Engineer: The target is a GST N-terminal domain-containing protein from Alphaproteobacteria: MTTLYHYPLCPFSRKVRLLLRERNIDPDLIVEAYWQRRKEFLKTNPSGEVPVLIMKEEKICGHYAITEYLEENHESLLPKDNIARNEIRRIVDWFDNKFHYEVGKIILDERVQRRFLKVSKGGGLPRLERIRIAIHNLNYHMDYINTLIAERFWLTDDQISLADLTASAHISCLDYLGDIPWKKYPAVKDWYTRIKCRPSFRSLLMDQVMSIPPRGKYATLDF

The starting design is an 82-residue minibinder: MSLAEKLKKIYDDSMKEFAQYVKEEVEEFLKNKEETGQTPEDLAKHLANEAAFFAPILAERLEEGTELWEEATGIGGKKKKN

Modelled complex:
């Protein structure tokens, strides 16, 4: 019995969903609007963050701890070579922190979370000037991915890794919202399509957020 | 100020805000559409959804405005609180 507390447009939740599915683990998904700080959820995870994994009666809180737990207890997504592992973890950190704070968090706060907050708690219409800044920053990150895959089939090597699953999880939230300039970055689109074709990615493509339908051709391979 | 005047101001200010938001969204769409591949149908669906989402925001603002007016004037028949 595997349960995951998650939010559909949380990149860290999506990363864990991909990691579970790559290992043929099909969790029961519980949607948690974590920004609401529900008291019952805070009893489950005092930080109030998603994802939270419940597996074999173990409770593992947070995407970093969950990633390490799965790596230690299941088929590894990391090579044995120390330098190769270092490079994969560098790219994982790039997306979980630098991309997130420069791009993903800004867009998700404005287009998703503010819709569900009272005005007194910072809710309201998206602030488009902040989104413009994030989209400007997104282009630097798309250029960076383009550089990484210029001489590689995947972000760090000729085989898929945790780096690709992490990056695609973050990008998929923005792809859902219609913000990715795919026509400007055809090589990055080809890389993403390879991940999008994987069975593990299918449940992400089926996500529906009430009042925020996916834009464009999010759920198709001919986007 | 009357309740009607207060609520009209909140309504008018909110609709100006929403109209400006729509204008800017359309401008961003036109600027980015060749890069994102979004279609006029995608824009229309997005704007319709934004309008539907704005309605509860406006309702919340009007409700808050009514409550603040009642507190400031003592009109509205509220019972004394401890």
């Amino acid at each position: 019995m595997t349960t995951l507390y998650h939010y559909p447009l949380c990149p860290f939740s999506r990363k864990v969903r991909l990691l579970l599915r790559e290992r043929n683990i099909d969790p029961d998904l519980i949607v948690e609007a974590y920004w609401q700080r529900r008291k019952e959820f805070l009893k489950t995870n005092p930080s109030g963050e998603v994802p939270v994994l419940i597996m074999k009666e173990e409770k593992i809180c947070g995407h970093y701890a969950i990633t390490e737990y799965l790596e230690e207890n299941h088929e590894s997504l990391l090579p044995k070579d120390n330098i190769a592992r270092n490079e994969i973890r560098r790219i994982v950190d790039w997306f979980d922190n630098k991309f997130h704070y420069e791009v993903g968090k800004i867009i998700l706060d404005e287009r998703v979370q503010r819709r569900f907050l009272k005005v007194s708690k910072g809710g309201g219409l998206p602030r488009l000037e902040r989104i413009r800044i994030a989209i400007h920053n997104l282009n630097y990150h798309m250029d960076y991915i383009n550089t990484l895959i210029a001489e590689r089939f995947w972000l760090t090597d000729d085989q898929i890794s945790l780096a690709d699953l992490t990056a695609s999880a973050h990008i998929s939230c923005l792809d859902y919202l219609g913000d990715i300039p795919w026509k400007k970055y055809p090589a990055v689109k080809d890389w993403y399509t390879r991940i999008k074709c994987r069975p593990s990615f299918r449940s992400l493509l089926m996500d529906q957020v009430m009042s925020i339908p996916p834009r464009g051709k999010y759920a198709t391979l001919d986007f | 100020m009357s309740l009607a005047e207060k609520l009209k101001k909140i309504y008018d200010d909110s609709m100006k805000e929403f109209a400006q938001y729509v204008k800017e969204e359309v401008e961003e769409f036109l600027k980015n559409k060749e890069e994102t591949g979004q279609t006029p149908e995608d824009l229309a669906k997005h704007l319709a959804n934004e309008a539907a989402f704005f309605a509860p925001i406006l309702a919340e603002r009007l409700e808050e405005g009514t409550e603040l007016w009642e507190e400031a004037t003592g009109i509205g028949g509220k019972k004394k609180k401890n």

Where do they meet?

Analyst: Every structure and effect described here comes from computational prediction, not measurement. Two binder helices cover a site made largely of target loops. Binder Glu17, Phe18, Tyr21 and Phe54 gather around target Leu125, while binder Glu25, Glu28 and Glu50 form salt bridges with target Arg111, Arg132 and Arg115, respectively. Binder Glu35 pairs its backbone with target Trp182 and Lys183, and binder His46 meets target Arg215.

Engineer: What does the binder mutation p.Ile57Leu do?

Analyst: It is expected to enhance affinity greatly, and gives us the current lead. In helix 2, isoleucine touches only target Gly124, whereas leucine also reaches Leu125. Binder Phe53 gains contact with both. Moving the side chain's branch outward probably lets it fit this loop more closely.

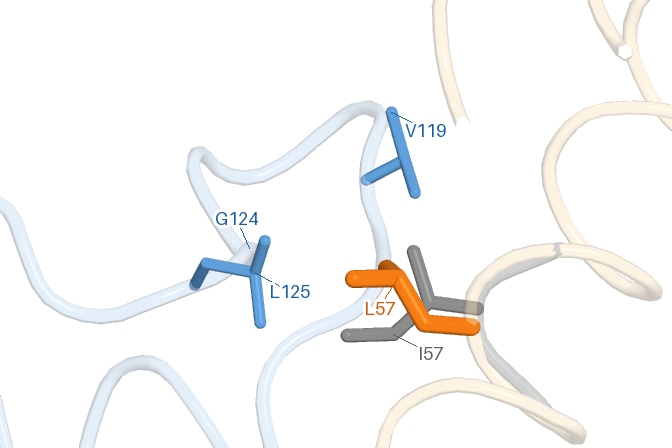
Binder p.Ile57Leu beside target Val119, Gly124 and Leu125, with the old side chain gray, the new one orange and target residues blue. Here and below, any dashes link polar atoms that lie close in one sampled model; a bond that most other predictions lack is treated as absent in the text.

Engineer: How about p.Gln38Glu with p.His46Phe?

Analyst: The pair is predicted to be harmless but no improvement, so the current lead stays. In the binder's connecting loop, residue 38 trades a hydrogen bond to the target's Gly178 backbone for a salt bridge with Arg215. Binder Phe46 still lies against that arginine but lacks histidine's hydrogen bond. Gains and losses may cancel.

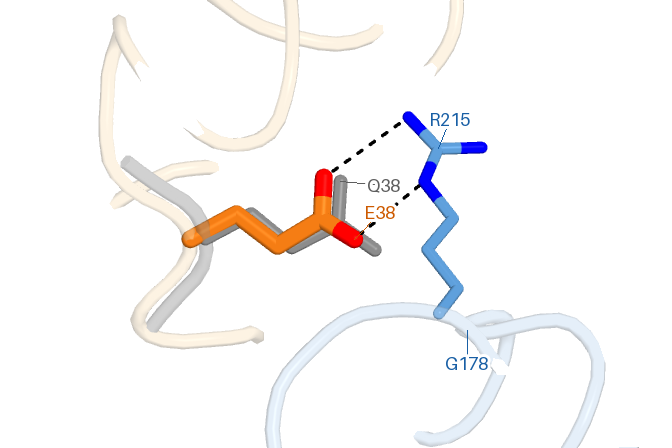
Binder p.Gln38Glu with target Gly178 and Arg215.

Engineer: And p.Glu17Met, p.Glu34Ser, p.Asn49Trp and p.Glu60Asp together?

Analyst: They are predicted to be tolerated, without benefit, and are not kept. Binder Met17 stays on target Leu125, and Ser34 remains peripheral. Binder Trp49 adds contact with target Ser211, and binder Asp60 a salt bridge to target Lys118, but contacts elsewhere with target Leu125 and Lys184 disappear.

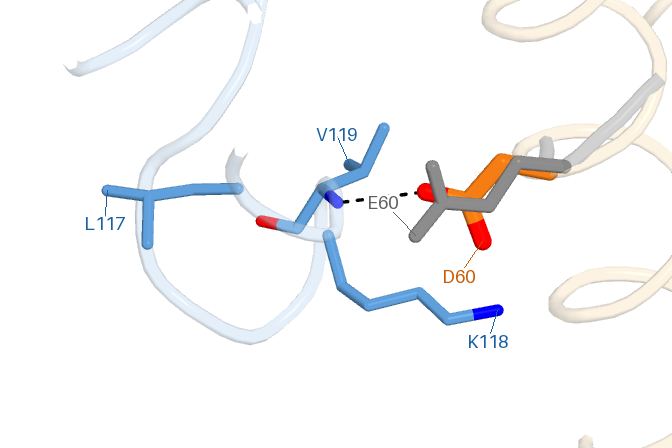
Binder p.Glu60Asp with target Leu117, Lys118 and Val119.

Engineer: What follows from p.Glu24Lys and p.Gly37Pro?

Analyst: This step is predicted to be severely damaging and is dropped. Binder residue 24 loses its salt bridge to target Arg132, touching Leu128 instead. Binder Pro37 makes no steady contact, and nearby Glu35 loses both backbone hydrogen bonds to the target. Charge repulsion and a loop constrained by proline are both plausible causes.

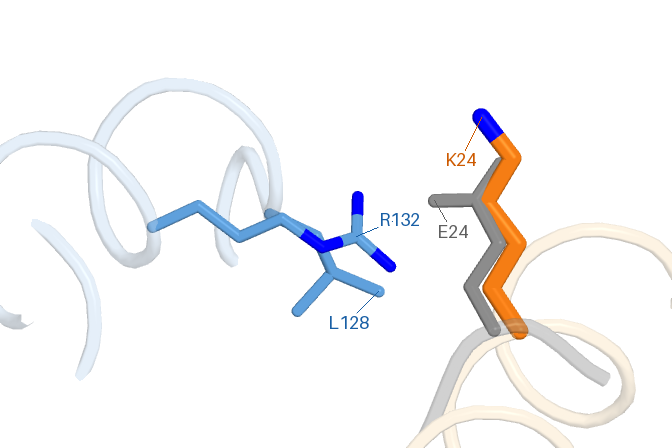
Binder p.Glu24Lys with target Leu128 and Arg132.

Engineer: What about p.Asn32His, p.His46Phe, p.Leu57Ile and p.Gly65Leu?

Analyst: The set is expected to reduce affinity, so the current lead stands. Binder positions 32 and 65 have no stable target contact before or after. Position 46 loses its hydrogen bond to target Arg215, and position 57 loses target Leu125. Undoing the earlier leucine substitution is a likely contributor, though this step does not isolate it.

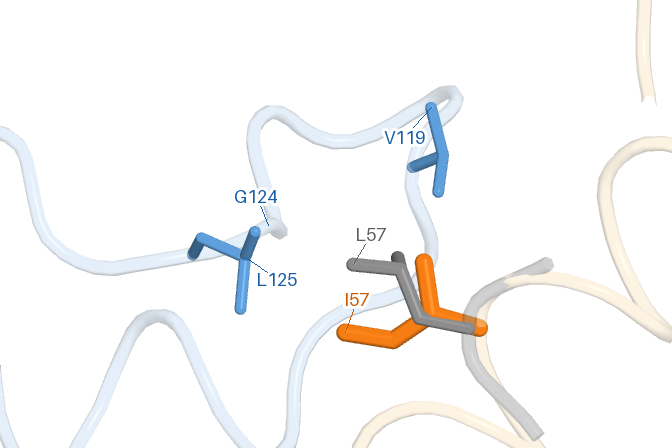
Binder p.Leu57Ile with target Val119, Gly124 and Leu125.

Engineer: How does p.Glu35Asp fare?

Analyst: It is predicted to be helpful and joins the current lead. At the end of binder helix 1, aspartate keeps the contacts with target Pro181 and Lys184 and the backbone hydrogen bonds to Trp182 and Lys183, adding another to Lys184. The shorter side chain may let the backbones align better.

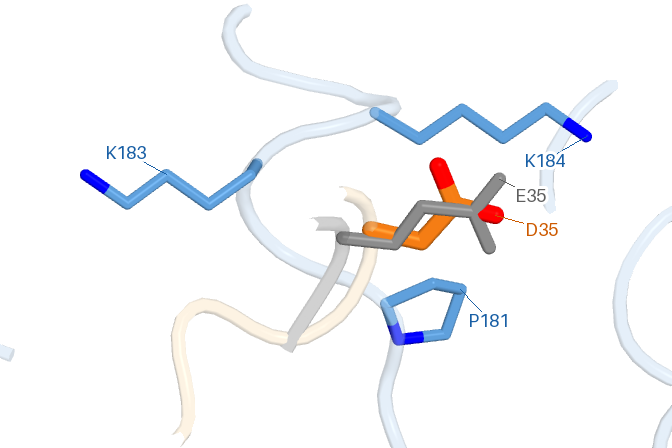
Binder p.Glu35Asp with target Pro181, Lys183 and Lys184.

Engineer: And p.Leu57Phe?

Analyst: That is predicted to be harmful, so leucine stays. The ring keeps target Gly124 and reaches Arg115, Val119 and Gly123, but loses Leu125. Binder Asn49 also loses a backbone hydrogen bond to target Arg115. Both isoleucine and phenylalanine miss Leu125, suggesting that shape matters more here than bulk.

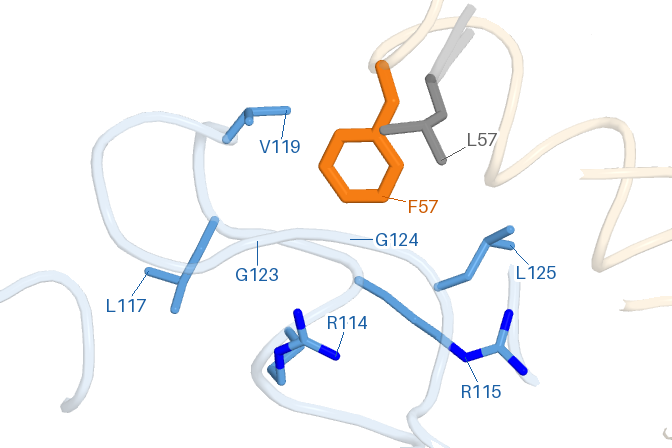
Binder p.Leu57Phe with target Arg115, Val119, Gly123, Gly124 and Leu125.

Engineer: What happens with p.Phe53Asp?

Analyst: It is expected to reduce affinity and is set aside. From binder helix 2, phenylalanine rests against target Arg115, Gly124 and Leu125. Aspartate offers only a salt bridge to Arg115, and binder Asn49 loses its backbone bond to that residue. The charge pair apparently cannot repay those losses.

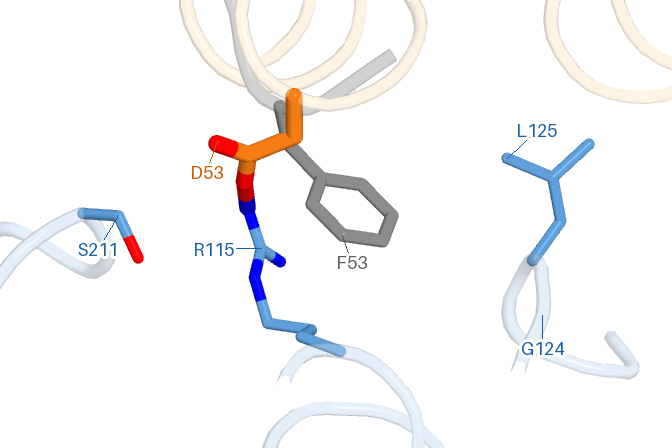
Binder p.Phe53Asp with target Arg115, Gly124, Leu125 and Ser211.

Engineer: And p.Phe53His at the same position?

Analyst: Histidine is predicted to be tolerated, with no gain, so the current lead keeps phenylalanine. It gives up target Gly124 and Leu125 but still lies against Arg115 and hydrogen-bonds to its backbone. A flat ring against this arginine may be what aspartate lacks.

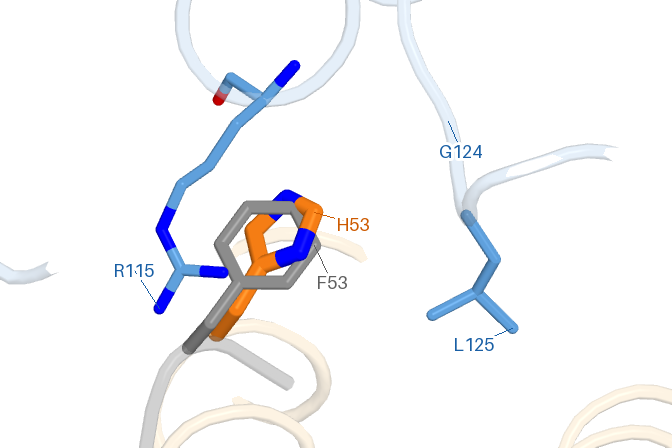
Binder p.Phe53His with target Arg115, Gly124 and Leu125.

Engineer: What do p.His46Phe and p.Glu64Tyr do together?

Analyst: They are predicted to be advantageous, and both are carried forward. Binder residue 46 contacts target Arg215 either way. Further along helix 2, Glu64 only grazes target Val119 and Ser120, whereas tyrosine settles against both. That broader surface could explain the gain, but neither mutation appears alone.

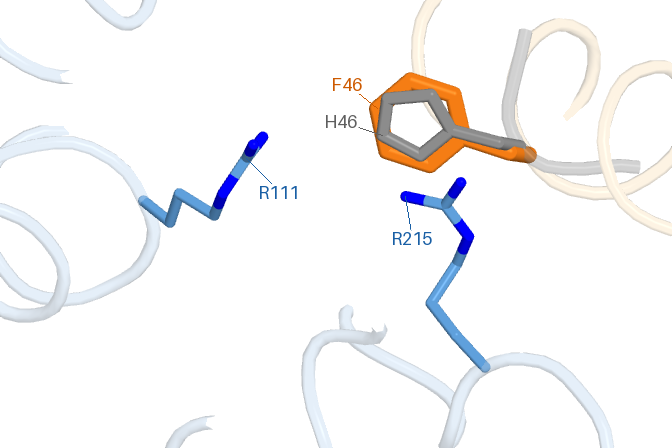
Binder p.His46Phe with target Arg111 and Arg215.

Engineer: How about p.Asp35Val?

Analyst: It is predicted to be damaging, and aspartate remains. In this comparison, both residues touch target Pro181 and Lys184 and make backbone bonds to Trp182 and Lys183, so the contacts do not explain the result.

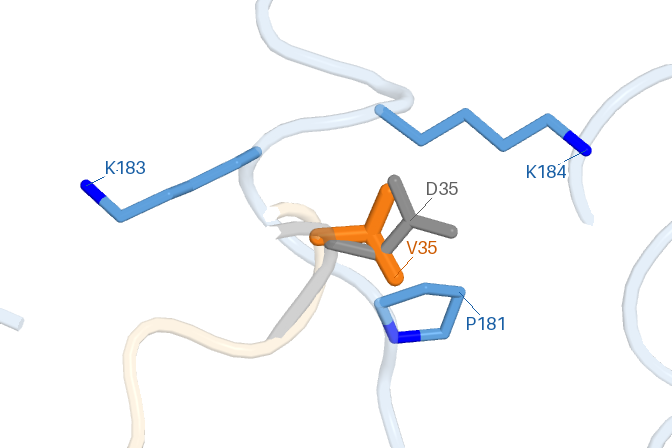
Binder p.Asp35Val with target Pro181, Lys183 and Lys184.

Engineer: What if p.Asp35Val comes with p.Phe18Trp, p.Glu25Ile and p.Gly37Gln?

Analyst: The combination is predicted to be harmless overall, leaving the current lead unchanged. Binder Trp18 keeps target Leu125, residue 25 loses its salt bridge to target Arg111, and residue 35 loses its backbone pairing. Binder Gln37 gains firmer contact with target Lys183. Something seems to offset valine's cost, but no single mutation can be credited.

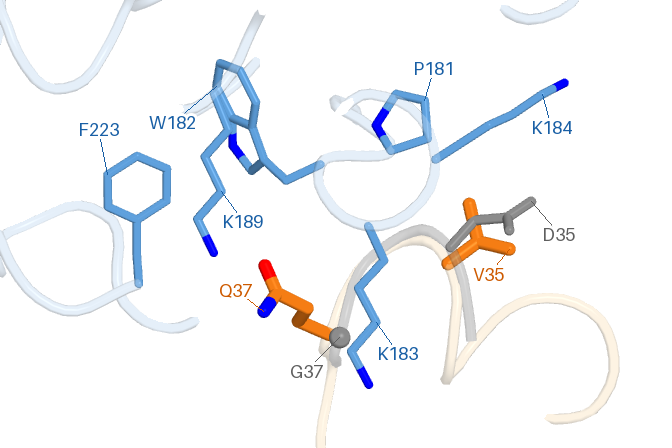
Binder p.Asp35Val and p.Gly37Gln with target Pro181, Trp182, Lys183 and Lys184.

Engineer: And p.Gly37Met with p.Phe46Asp?

Analyst: This step is predicted to be harmful and is not kept. Binder Met37 reaches target Lys183 and Phe223, and binder Asp46 adds a salt bridge to target Arg215. However, binder Asp35 loses target Pro181 and its backbone bond to Trp182, while binder Glu25 loses its bridge to target Arg111. Those disruptions may outweigh the additions.

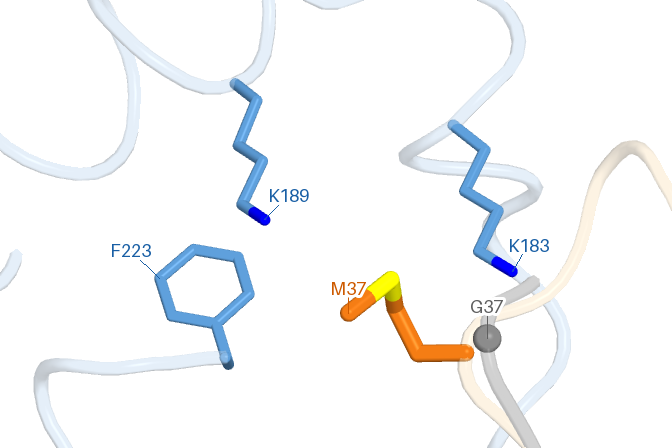
Binder p.Gly37Met with target Lys183, Lys189 and Phe223.

Engineer: What does p.Gln38Tyr do?

Analyst: It is expected to leave affinity about the same, so glutamine stays. In the current lead, this loop residue only brushes target Gly178, Arg215 and Gly216. Tyrosine lies against all three and hydrogen-bonds to the Gly178 backbone, so extra contact need not bring a predicted benefit.

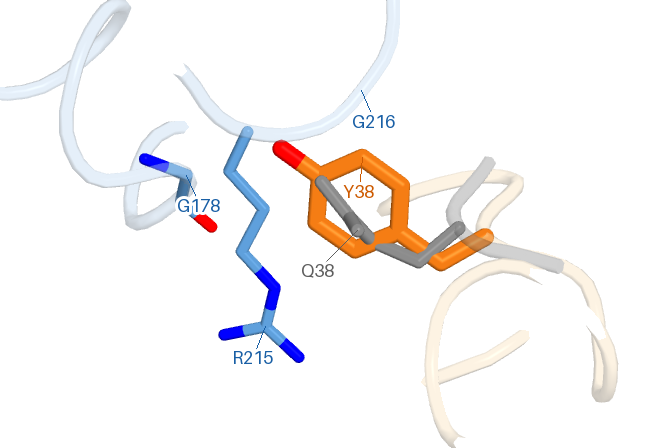
Binder p.Gln38Tyr with target Gly178, Arg215 and Gly216.

Engineer: And p.Gln38Tyr alongside p.Tyr21Phe, p.Glu28Trp and p.Arg61Tyr?

Analyst: They are predicted to be tolerated, without displacing the current lead. Binder Tyr38 again bonds to target Gly178, residue 21 loses target Leu125, and residue 61 keeps target Val119. Binder Trp28 touches target Arg132 and Ile135 but cannot form the old salt bridge. Binder Glu25 switches from target Arg111 to Arg132, replacing binder Glu24 there. These exchanges may balance.

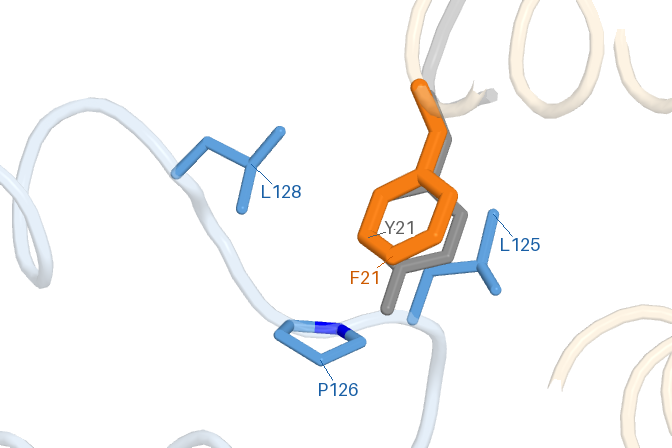
Binder p.Tyr21Phe with target Leu125, Pro126 and Leu128.

Engineer: What about p.Val26Ile, p.Leu43Phe, p.Ala55Lys and p.Glu60Asp?

Analyst: Together they are expected to enhance affinity, and all enter the current lead. Binder positions 26 and 55 make no lasting target contact, and Phe43 just grazes target Arg215. Binder Asp60 preserves glutamate's contacts with target Lys118 and Val119. The unchanged binder Asp42 gains a salt bridge to target Arg215 and a hydrogen bond to the Gly216 backbone, so the benefit may be indirect, with no one mutation identifiable as its source.

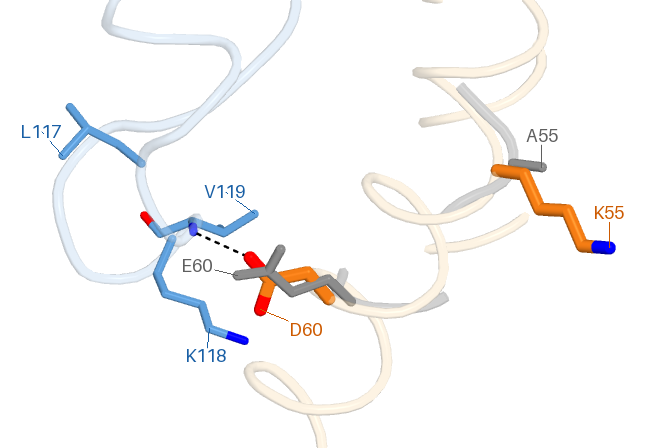
Binder p.Glu60Asp and p.Ala55Lys with target Leu117, Lys118 and Val119.

Engineer: Which design ranks highest overall?

Analyst: That last one, which is expected to enhance affinity greatly over the start: MSLAEKLKKIYDDSMKEFAQYVKEEIEEFLKNKEDTGQTPEDFAKFLANEAAFFKPLLADRLEYGTELWEEATGIGGKKKKN

It carries p.Val26Ile, p.Glu35Asp, p.Leu43Phe, p.His46Phe, p.Ala55Lys, p.Ile57Leu, p.Glu60Asp and p.Glu64Tyr.

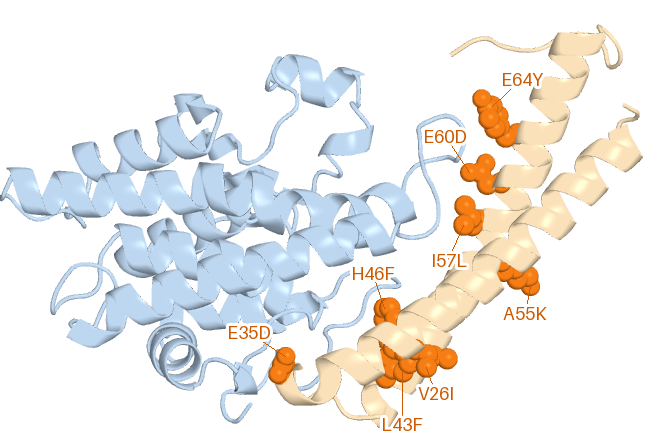
The final complex, with the target pale blue, the binder pale orange and side chains that differ from the start as orange spheres.

Engineer: So what does this target want from a binder?

Analyst: The predictions favor a close hydrophobic fit around target Gly124 and Leu125. That means leucine at binder position 57 and a ring at 53 that also covers target Arg115, with aromatic residues at 18 and 21 alongside. They also favor aspartate at binder position 35, its backbone paired with target Trp182 and Lys183.

In the best design, binder acids at 24, 25, 28, 42 and 50 meet the target's arginines. Binder Phe46 rests on target Arg215, and binder Asp60 and Tyr64 hold the target loop around Val119, although these substitutions are supported only in combinations.

The predictions argue against isoleucine or phenylalanine at binder position 57, aspartate at 53 and valine alone at 35. They also disfavor pairing Met37 with Asp46 and, most strongly, Lys24 with Pro37.